Nanobody variants against dynein light chain roadblock

The target was dynein light chain roadblock from Entelegynae: MDPTVNEAEEIYQRLVRKKSVLGVMVFNENGIRTSMDNATTTEMANALVPLNDLARKTVRDLDPDNDLLFFRIRTSKNEMMIGVDEGYLYIVIQDARFIRTQHMPK

The starting nanobody, numbered sequentially rather than by an antibody scheme, was: QLQLVESGGGLVQAGGSMRLSCAASRSIVVFNVGWHRQAPGKQRELVAKIFLDFTSYADSVKGRFTISRDNTKNTVYLQMNSLKVEDTAVYYCAAFDHDVEQLYWGQGTQVTVSS

This is the structural model for those sequences.
């Protein structure tokens, strides 16, 4: 087993166990590891992956030596975080009720 | 149900370039999509595959062929450069959904490389 795959599975399991997390998707070379049903996973991937592609293109168009690491979409109900770690794409959906304390200034 | 339609094949001289397109009837974001080819008298072989930004290539085409995708058009492309007579084959697009273990095939497009 590739050590990167083992690390990604550990990150996935840690995220899924968090009380605030409503869903996790990890995209690797073999497919999608997901905590949600197939219909929800497909719907979110179909919407968010093209958005991430556009965001990455925008970053590279503005500065070709730069690259998008992650971005967040905060809504009235949740926060969707999309990012790359060790070449794998992660999408994490968090409940808005738990997000407020993480963003409070010191 | 996913439908795949290949296009872009035809006749090209050796050393030339050609781009194949595989148009899907719906979003292909969650599919592993590959190009396969079958030359006369030979078995079908995987040429290239893509999932998100993960790509891989058969040794015989590495450095000459590039697979890419446009999720906004539900389309996967195969850019073929430095074409050789041995690249002559029917090229098939295939998409695999590992969740339901379903493989979908297109009808194929002929590529003929003349010397």
């Amino acid at each position: 087993m590739d050590p990167t795959v083992n690390e990604a599975e550990e990150i996935y399991q840690r995220l899924v166990r968090k009380k605030s997390v409503l869903g996790v998707m990890v995209f690797n070379e073999n497919g999608i590891r997901t905590s949600m049903d197939n219909a929800t996973t497909t719907e979110m991937a179909n919407a968010l992956v093209p958005l991430n592609d556009l965001a990455r293109k925008t970053v590279r168009d503005l500065d070709p030596d730069n690259d998008l690491l992650f971005f967040r979409i905060r809504t009235s109900k949740n926060e969707m975080m999309i990012g790359v770690d060790e070449g794998y794409l992660y999408i994490v959906i968090q409940d808005a009720r738990f997000i407020r304390t993480q963003h409070m200034p010191k | 149900q996913l439908q795949l339609v290949e296009s872009g094949g035809g006749l090209v001289q050796a050393g030339g370039s050609m781009r194949l397109s595989c148009a899907a009837s719906r979003s292909i974001v969650v599919f592993n999509v590959g190009w396969h080819r079958q030359a006369p008298g030979k078995q079908r072989e995987l040429v290239a595959k893509i999932f998100l930004d993960f790509t891989s290539y058969a040794d015989s085409v590495k450095g000459r062929f590039t697979i890419s995708r446009d999720n906004t058009k539900n389309t996967v492309y195969l850019q073929m450069n430095s074409l050789k007579v041995e690249d002559t084959a029917v090229y098939y697009c295939a998409a695999f959904d590992h969740d339901v273990e379903q493989l979908y095939w297109g009808q194929g497009t002929q590529v003929t490389v003349s010397s």

All structures and binding effects here were computed rather than measured, and they may be mistaken.

The first variant had tyrosine in place of His98 in the binder's CDR3, where histidine only grazed the target's Asn30. The model suggested that the edit left affinity lower than before, and it was dropped. The variant could not be placed reliably on the target, so contacts offered no explanation.

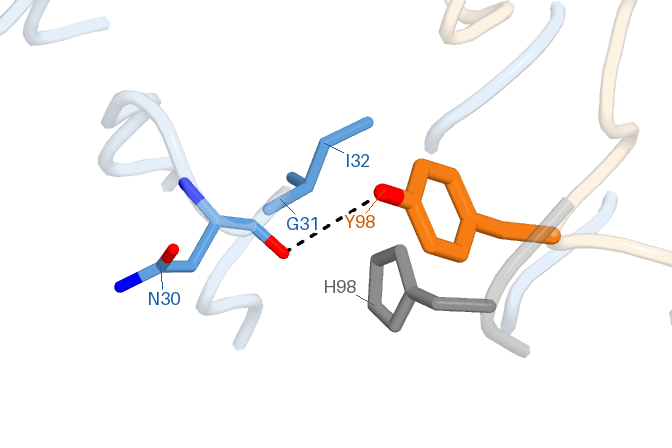
Tyrosine (orange) in place of His98 (gray), with target residues Asn30, Gly31 and Ile32 in blue. These views use one predicted model apiece and draw its polar contacts as dashes; the text goes by what most predictions agree on, which may be fewer bonds.

Valine was tried in place of Phe54 in CDR2, whose ring lay against the target's Asn28, Glu29 and Tyr88. Predicted association was disfavored relative to the starting design. No dependable structure emerged, though valine may have been too short to cover the same surface.

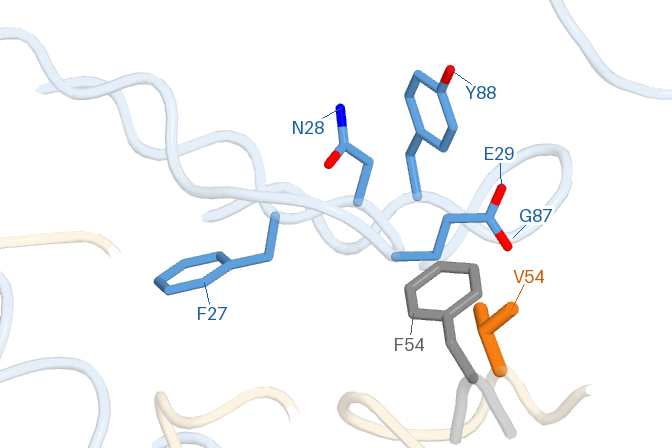
Valine in place of Phe54, near target residues Asn28, Glu29 and Tyr88.

Leucine went in place of Val29 in CDR1, which nestled against Ala45, Asn46, Val49 and Pro50 on a target helix. Incorporating it was expected to reduce affinity, so valine stayed. The binding geometry was uncertain, but a longer side chain plausibly crowded a spot that valine already filled.

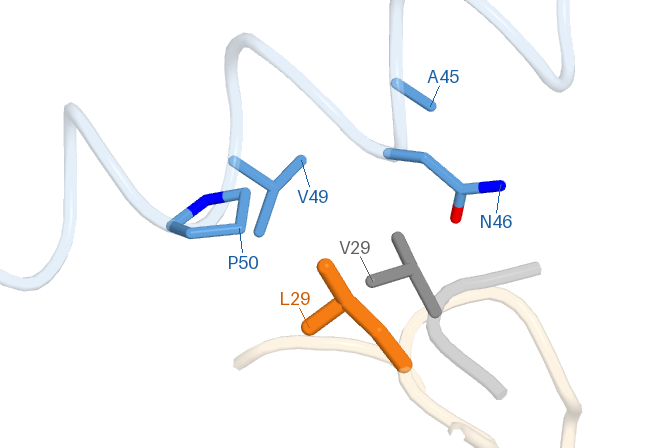
Leucine in place of Val29, beside target residues Ala45, Asn46, Val49 and Pro50.

Another variant put arginine in place of Phe54, removing the ring that met the target's Asn28, Glu29 and Tyr88. Per the model, this probably enhanced recognition, and it became the best design so far. Arginine lay along the target's Glu86 and Gly87, and the binder's Phe51 and Leu52 also reached Gly87, while a few contacts elsewhere were lost. A positive charge may have suited this acidic neighborhood, although no salt bridge appeared.

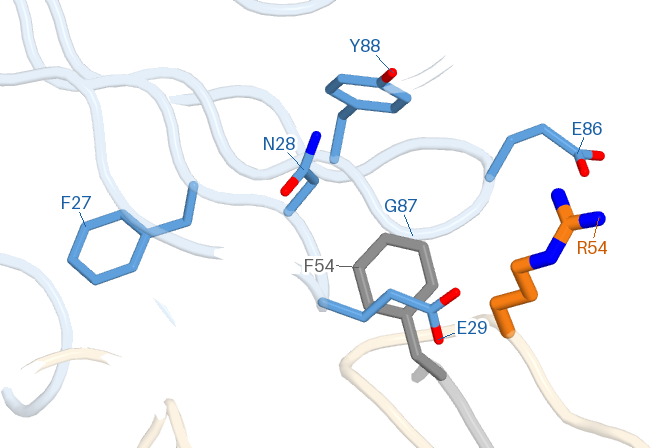
Arginine in place of Phe54, among target residues Asn28, Glu29, Glu86, Gly87 and Tyr88.

Tyrosine was then put in place of Arg54, which rested on the target's Glu86 and Gly87. The model suggested lower affinity than before, and arginine was retained. Tyrosine hydrogen-bonded to the target backbone at Phe27 and Gly87 and pressed against Phe27, Asn28 and Glu29. The binder shifted, however, and its Phe51 and Leu52 left Gly87, which may have offset the new bonds.

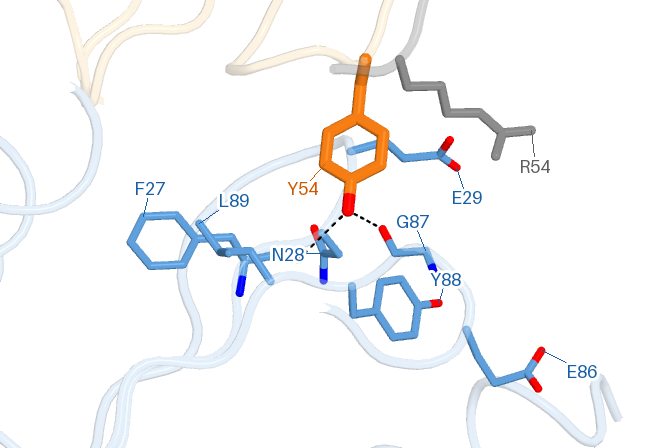
Tyrosine in place of Arg54, with target residues Phe27, Asn28, Glu29, Glu86 and Gly87.

In CDR3, valine went in place of Asp99, which made only glancing contact with the target's Ile32 and Asn38. Computed association was favored over the best design so far, and the edit was carried forward alongside Arg54. Valine settled against Asn38 and the binder moved, bringing its Val29, Val30 and Phe51 onto the target's Asn46, Ile32 and Gly31, respectively, at the cost of some other contacts. A small nonpolar group was probably easier to shield from water here than an unpaired carboxylate.

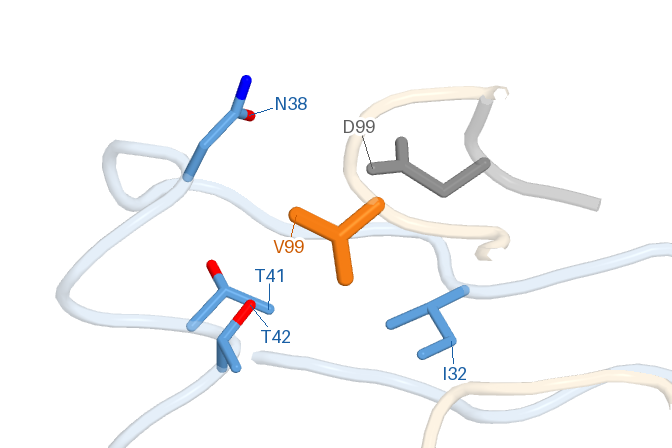
Valine in place of Asp99, near target residues Ile32, Asn38, Thr41 and Thr42.

Glutamine was tried in place of Phe51 in CDR2, which now sat on the target's Phe27 and Gly31. Incorporating it was predicted to reduce affinity sharply, and it was discarded. Glutamine merely skimmed the target from Phe27 to Ile32, and the binder's His98 lost its contact with Ile32. A flexible polar amide apparently could not replace the ring's broad hydrophobic face.

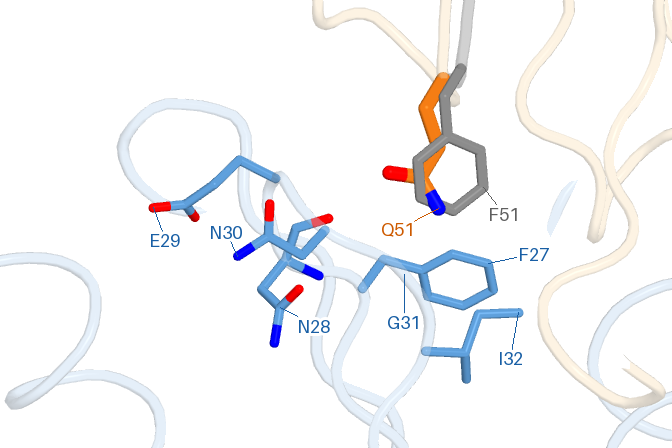
Glutamine in place of Phe51, along target residues Phe27 to Ile32.

The next variant had isoleucine in place of Val100, a CDR3 residue touching the target's Asn38. Per the model, recognition was probably unchanged, and valine was kept. Isoleucine met the same residue, so its extra carbon seemed to find nothing further to cover.

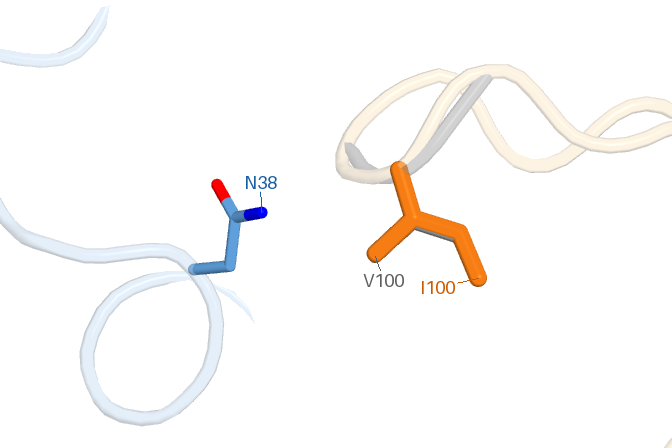
Isoleucine in place of Val100, beside target residue Asn38.

Glutamine went in place of Val99, which also leaned on the target's Asn38. The model suggested that this left affinity lower, so Val99 stayed. Glutamine kept the contact and hydrogen-bonded to Asn38 through both side chain and backbone, but neighboring His98 came away from the target's Gly31 and Ile32. The bonds may not have repaid that lost packing and the cost of stripping water from an amide.

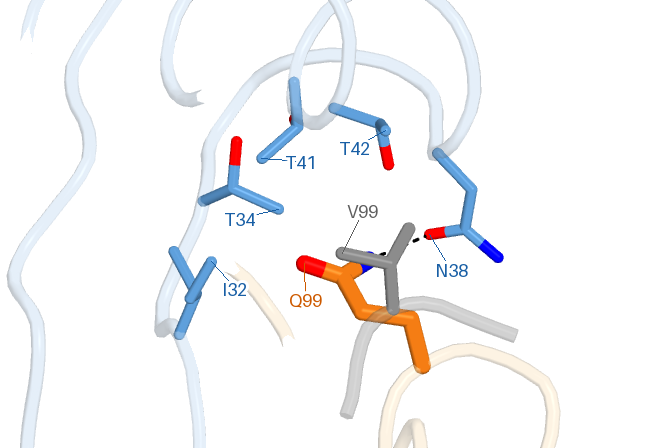
Glutamine in place of Val99, with target residues Ile32, Asn38 and Thr42.

Proline was put in place of Phe51, the ring lying on the target's Phe27 and Gly31. Predicted association was strongly disfavored relative to the best design so far. There was no reliable bound structure, but proline removed the aromatic surface and may also have distorted the CDR2 backbone.

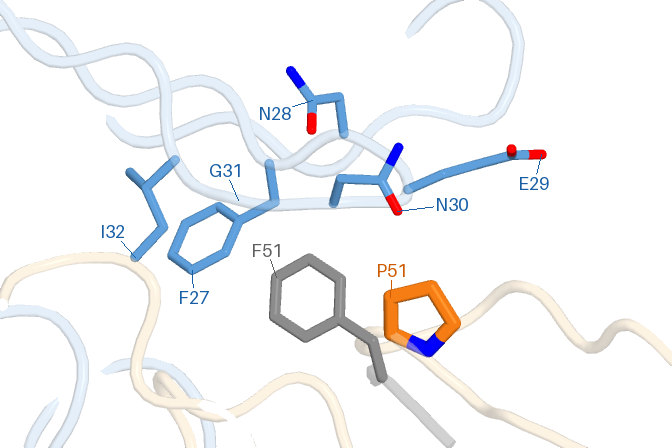
Proline in place of Phe51, near target residues Phe27, Gly31 and Ile32.

Glutamate was also tried in place of Phe51, at the same contact with the target's Phe27 and Gly31. Incorporating it was expected to reduce affinity greatly, and phenylalanine remained. This variant's placement was uncertain too. Burying a negative charge is generally costly, and the target's nearby Glu29 could have added repulsion.

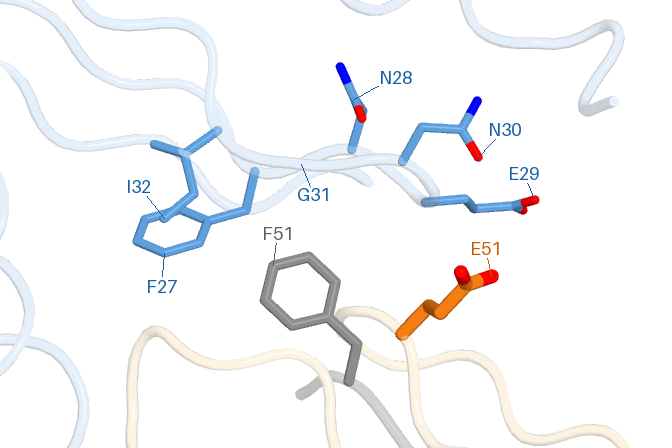
Glutamate in place of Phe51, laid onto the earlier design's pose, with target residues Phe27 to Ile32.

Phenylalanine then went in place of Arg54, which by this stage formed a salt bridge with the target's Glu29 and a hydrogen bond to the backbone of its Gly87. Per the model, this return to the starting residue probably enhanced recognition, and it became the best design so far. The ring covered the target's Asn28 and Glu29, and the binder's Phe51 regained Asn28. Arginine had been preferred alongside Asp99, so the preference at position 54 seemed to depend on the rest of the binder, perhaps through the shift that came with Val99.

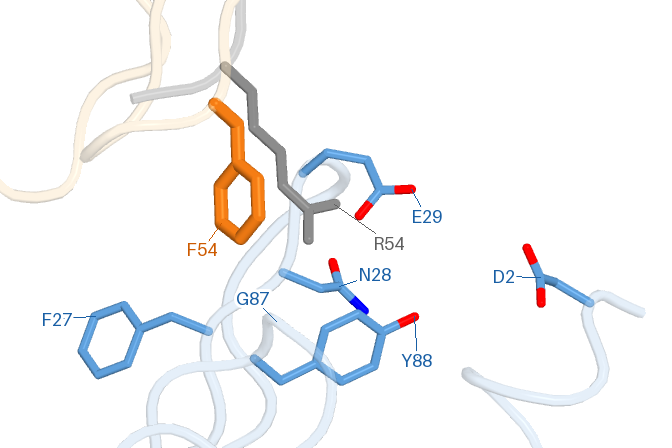
Phenylalanine in place of Arg54, among target residues Asn28, Glu29, Gly87 and Tyr88.

Asparagine was put in place of Leu52 in CDR2, which touched the target's Phe27. The model suggested that affinity stayed about where it was, and the edit was not adopted. Asparagine only brushed the target's Phe27, Val49 and Leu89, while the binder's Phe51 and Phe54 picked up contacts with Phe27 and Tyr88, respectively. The two rings may have made up for the missing leucine.

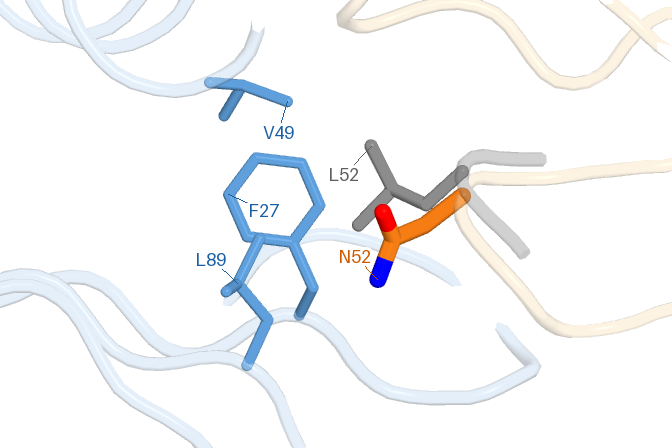
Asparagine in place of Leu52, near target residues Phe27, Val49 and Leu89.

Histidine was tried in place of Phe54, which covered the target's Asn28 and Glu29. Computed association was disfavored relative to the best design so far. Histidine held on to Glu29 alone, suggesting that its smaller, more polar ring fitted this surface less fully.

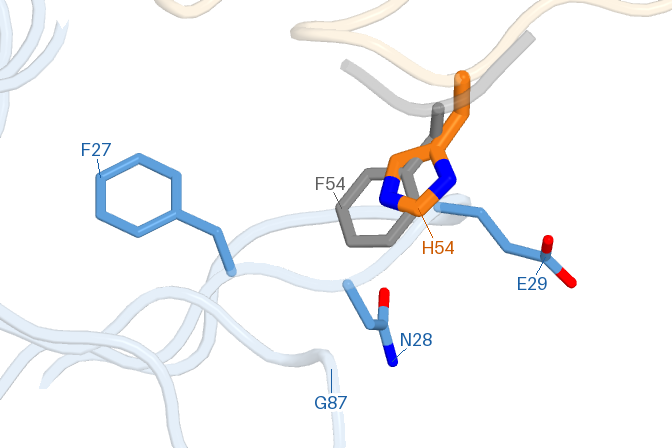
Histidine in place of Phe54, with target residues Phe27, Asn28, Glu29 and Gly87.

Valine went in place of Leu52, shortening the side chain that met the target's Phe27. Incorporating it was not expected to alter affinity appreciably, and leucine stayed. Valine still reached Phe27, as the binder's Phe51 now did too, so the full length of leucine appeared unnecessary.

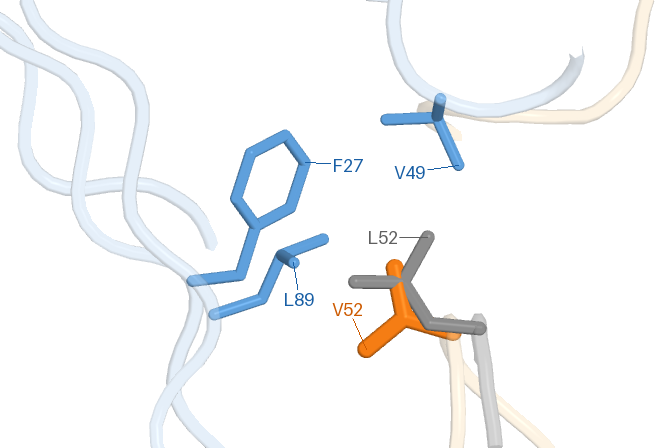
Valine in place of Leu52, beside target residues Phe27, Val49 and Leu89.

Arginine was put in place of Phe51, which in this design lay across the target's Asn28, Glu29, Gly31 and Ile32. Per the model, the edit probably impaired recognition severely, and it was dropped. No trustworthy arrangement of the complex was found. Since both charges and a neutral amide had fared badly here, loss of the ring was the likeliest common cause.

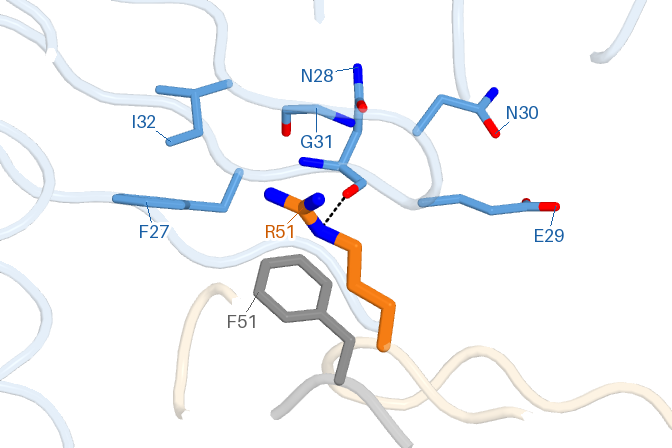
Arginine in place of Phe51, near target residues Asn28, Glu29, Gly31 and Ile32.

A further variant had valine in place of Phe51, facing the same Asn28, Glu29, Gly31 and Ile32 of the target. The model suggested far lower affinity than before. Valine reached only Glu29, and the binder's His98 lost Ile32, although its Leu52 and Phe54 gained contacts between the target's Gly87 and Leu89. Hydrophobic character alone seemed insufficient without the size and flat shape of the ring.

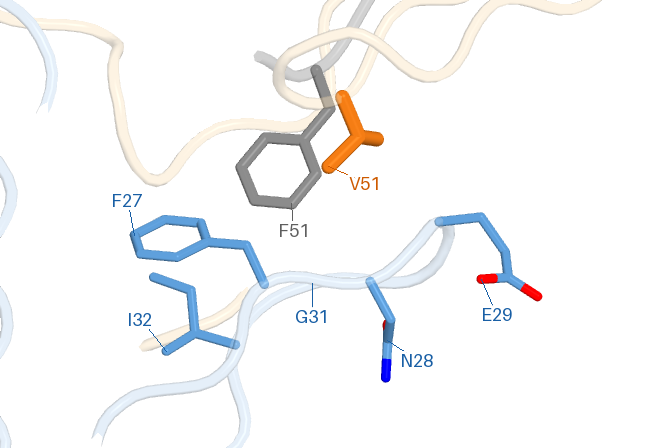
Valine in place of Phe51, with target residues Asn28, Glu29, Gly31 and Ile32.

Tyrosine was again tried in place of His98, which now rested on the target's Gly31 and Ile32. Predicted association was on par with the best design so far, and histidine was kept. Tyrosine preserved both contacts and added the target's Asn30, while the binder's Asp53 came close to the target's like-charged Asp53, possibly cancelling any gain. The same edit had been unfavorable in the starting design, so its effect appeared to depend on the residue at neighboring position 99.

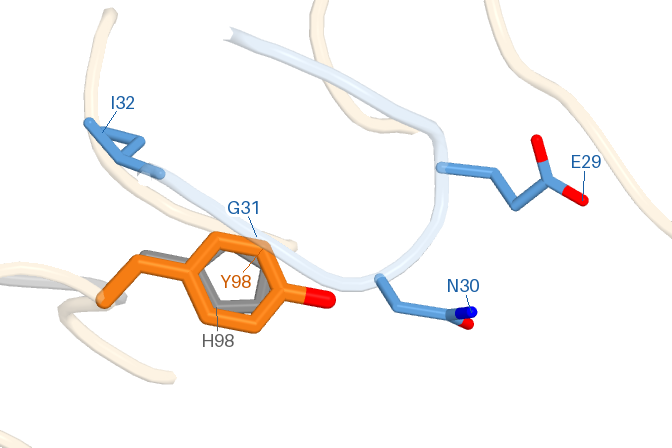
Tyrosine in place of His98, beside target residues Glu29, Asn30, Gly31 and Ile32.

The best design overall differed from the start only by valine in place of Asp99, yet it was predicted to bind far better. Its sequence was: QLQLVESGGGLVQAGGSMRLSCAASRSIVVFNVGWHRQAPGKQRELVAKIFLDFTSYADSVKGRFTISRDNTKNTVYLQMNSLKVEDTAVYYCAAFDHVVEQLYWGQGTQVTVSS

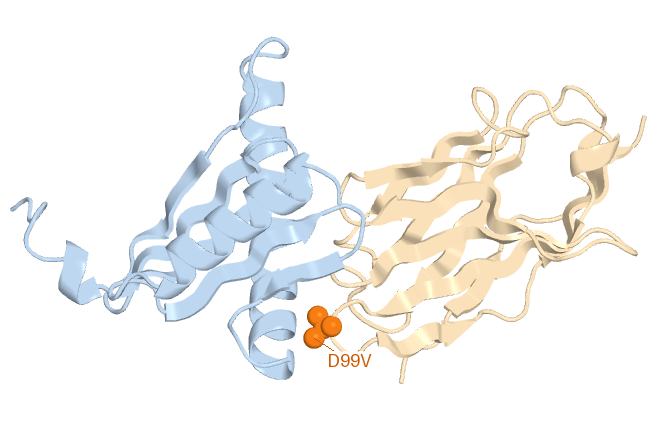
The whole final complex, with the target in pale blue, the binder in pale orange and the changed side chain, Val99, as orange spheres.

Taken together, the predictions favored keeping the binder's Phe51 against the target's Asn28, Glu29, Gly31 and Ile32 above all. Glutamine, proline, glutamate, arginine and valine were each heavily penalized there. In CDR3 they favored a small nonpolar residue at position 99 against the target's Asn38, with valine ahead of both aspartate and a hydrogen-bonding glutamine. On the target helix from Ala45 to Pro50, the compact Val29 was preferred to leucine.

The choice at binder position 54 depended on context. Phenylalanine led arginine and histidine once Val99 was present, whereas arginine led alongside Asp99, where valine and tyrosine each lost their comparisons. Position 52 tolerated asparagine or valine, position 100 tolerated isoleucine, and position 98 tolerated tyrosine only with Val99, all without predicted gain. The modelled interface also paired the binder's Ser27, Val30, Asp53 and Arg69 with the target's Asn46, Ile32, Arg56 and Asp53, respectively, the last two as salt bridges, but those positions were not varied. The predictions argued chiefly against removing the ring at 51, lengthening the side chain at 29, or placing a polar or acidic group at 99.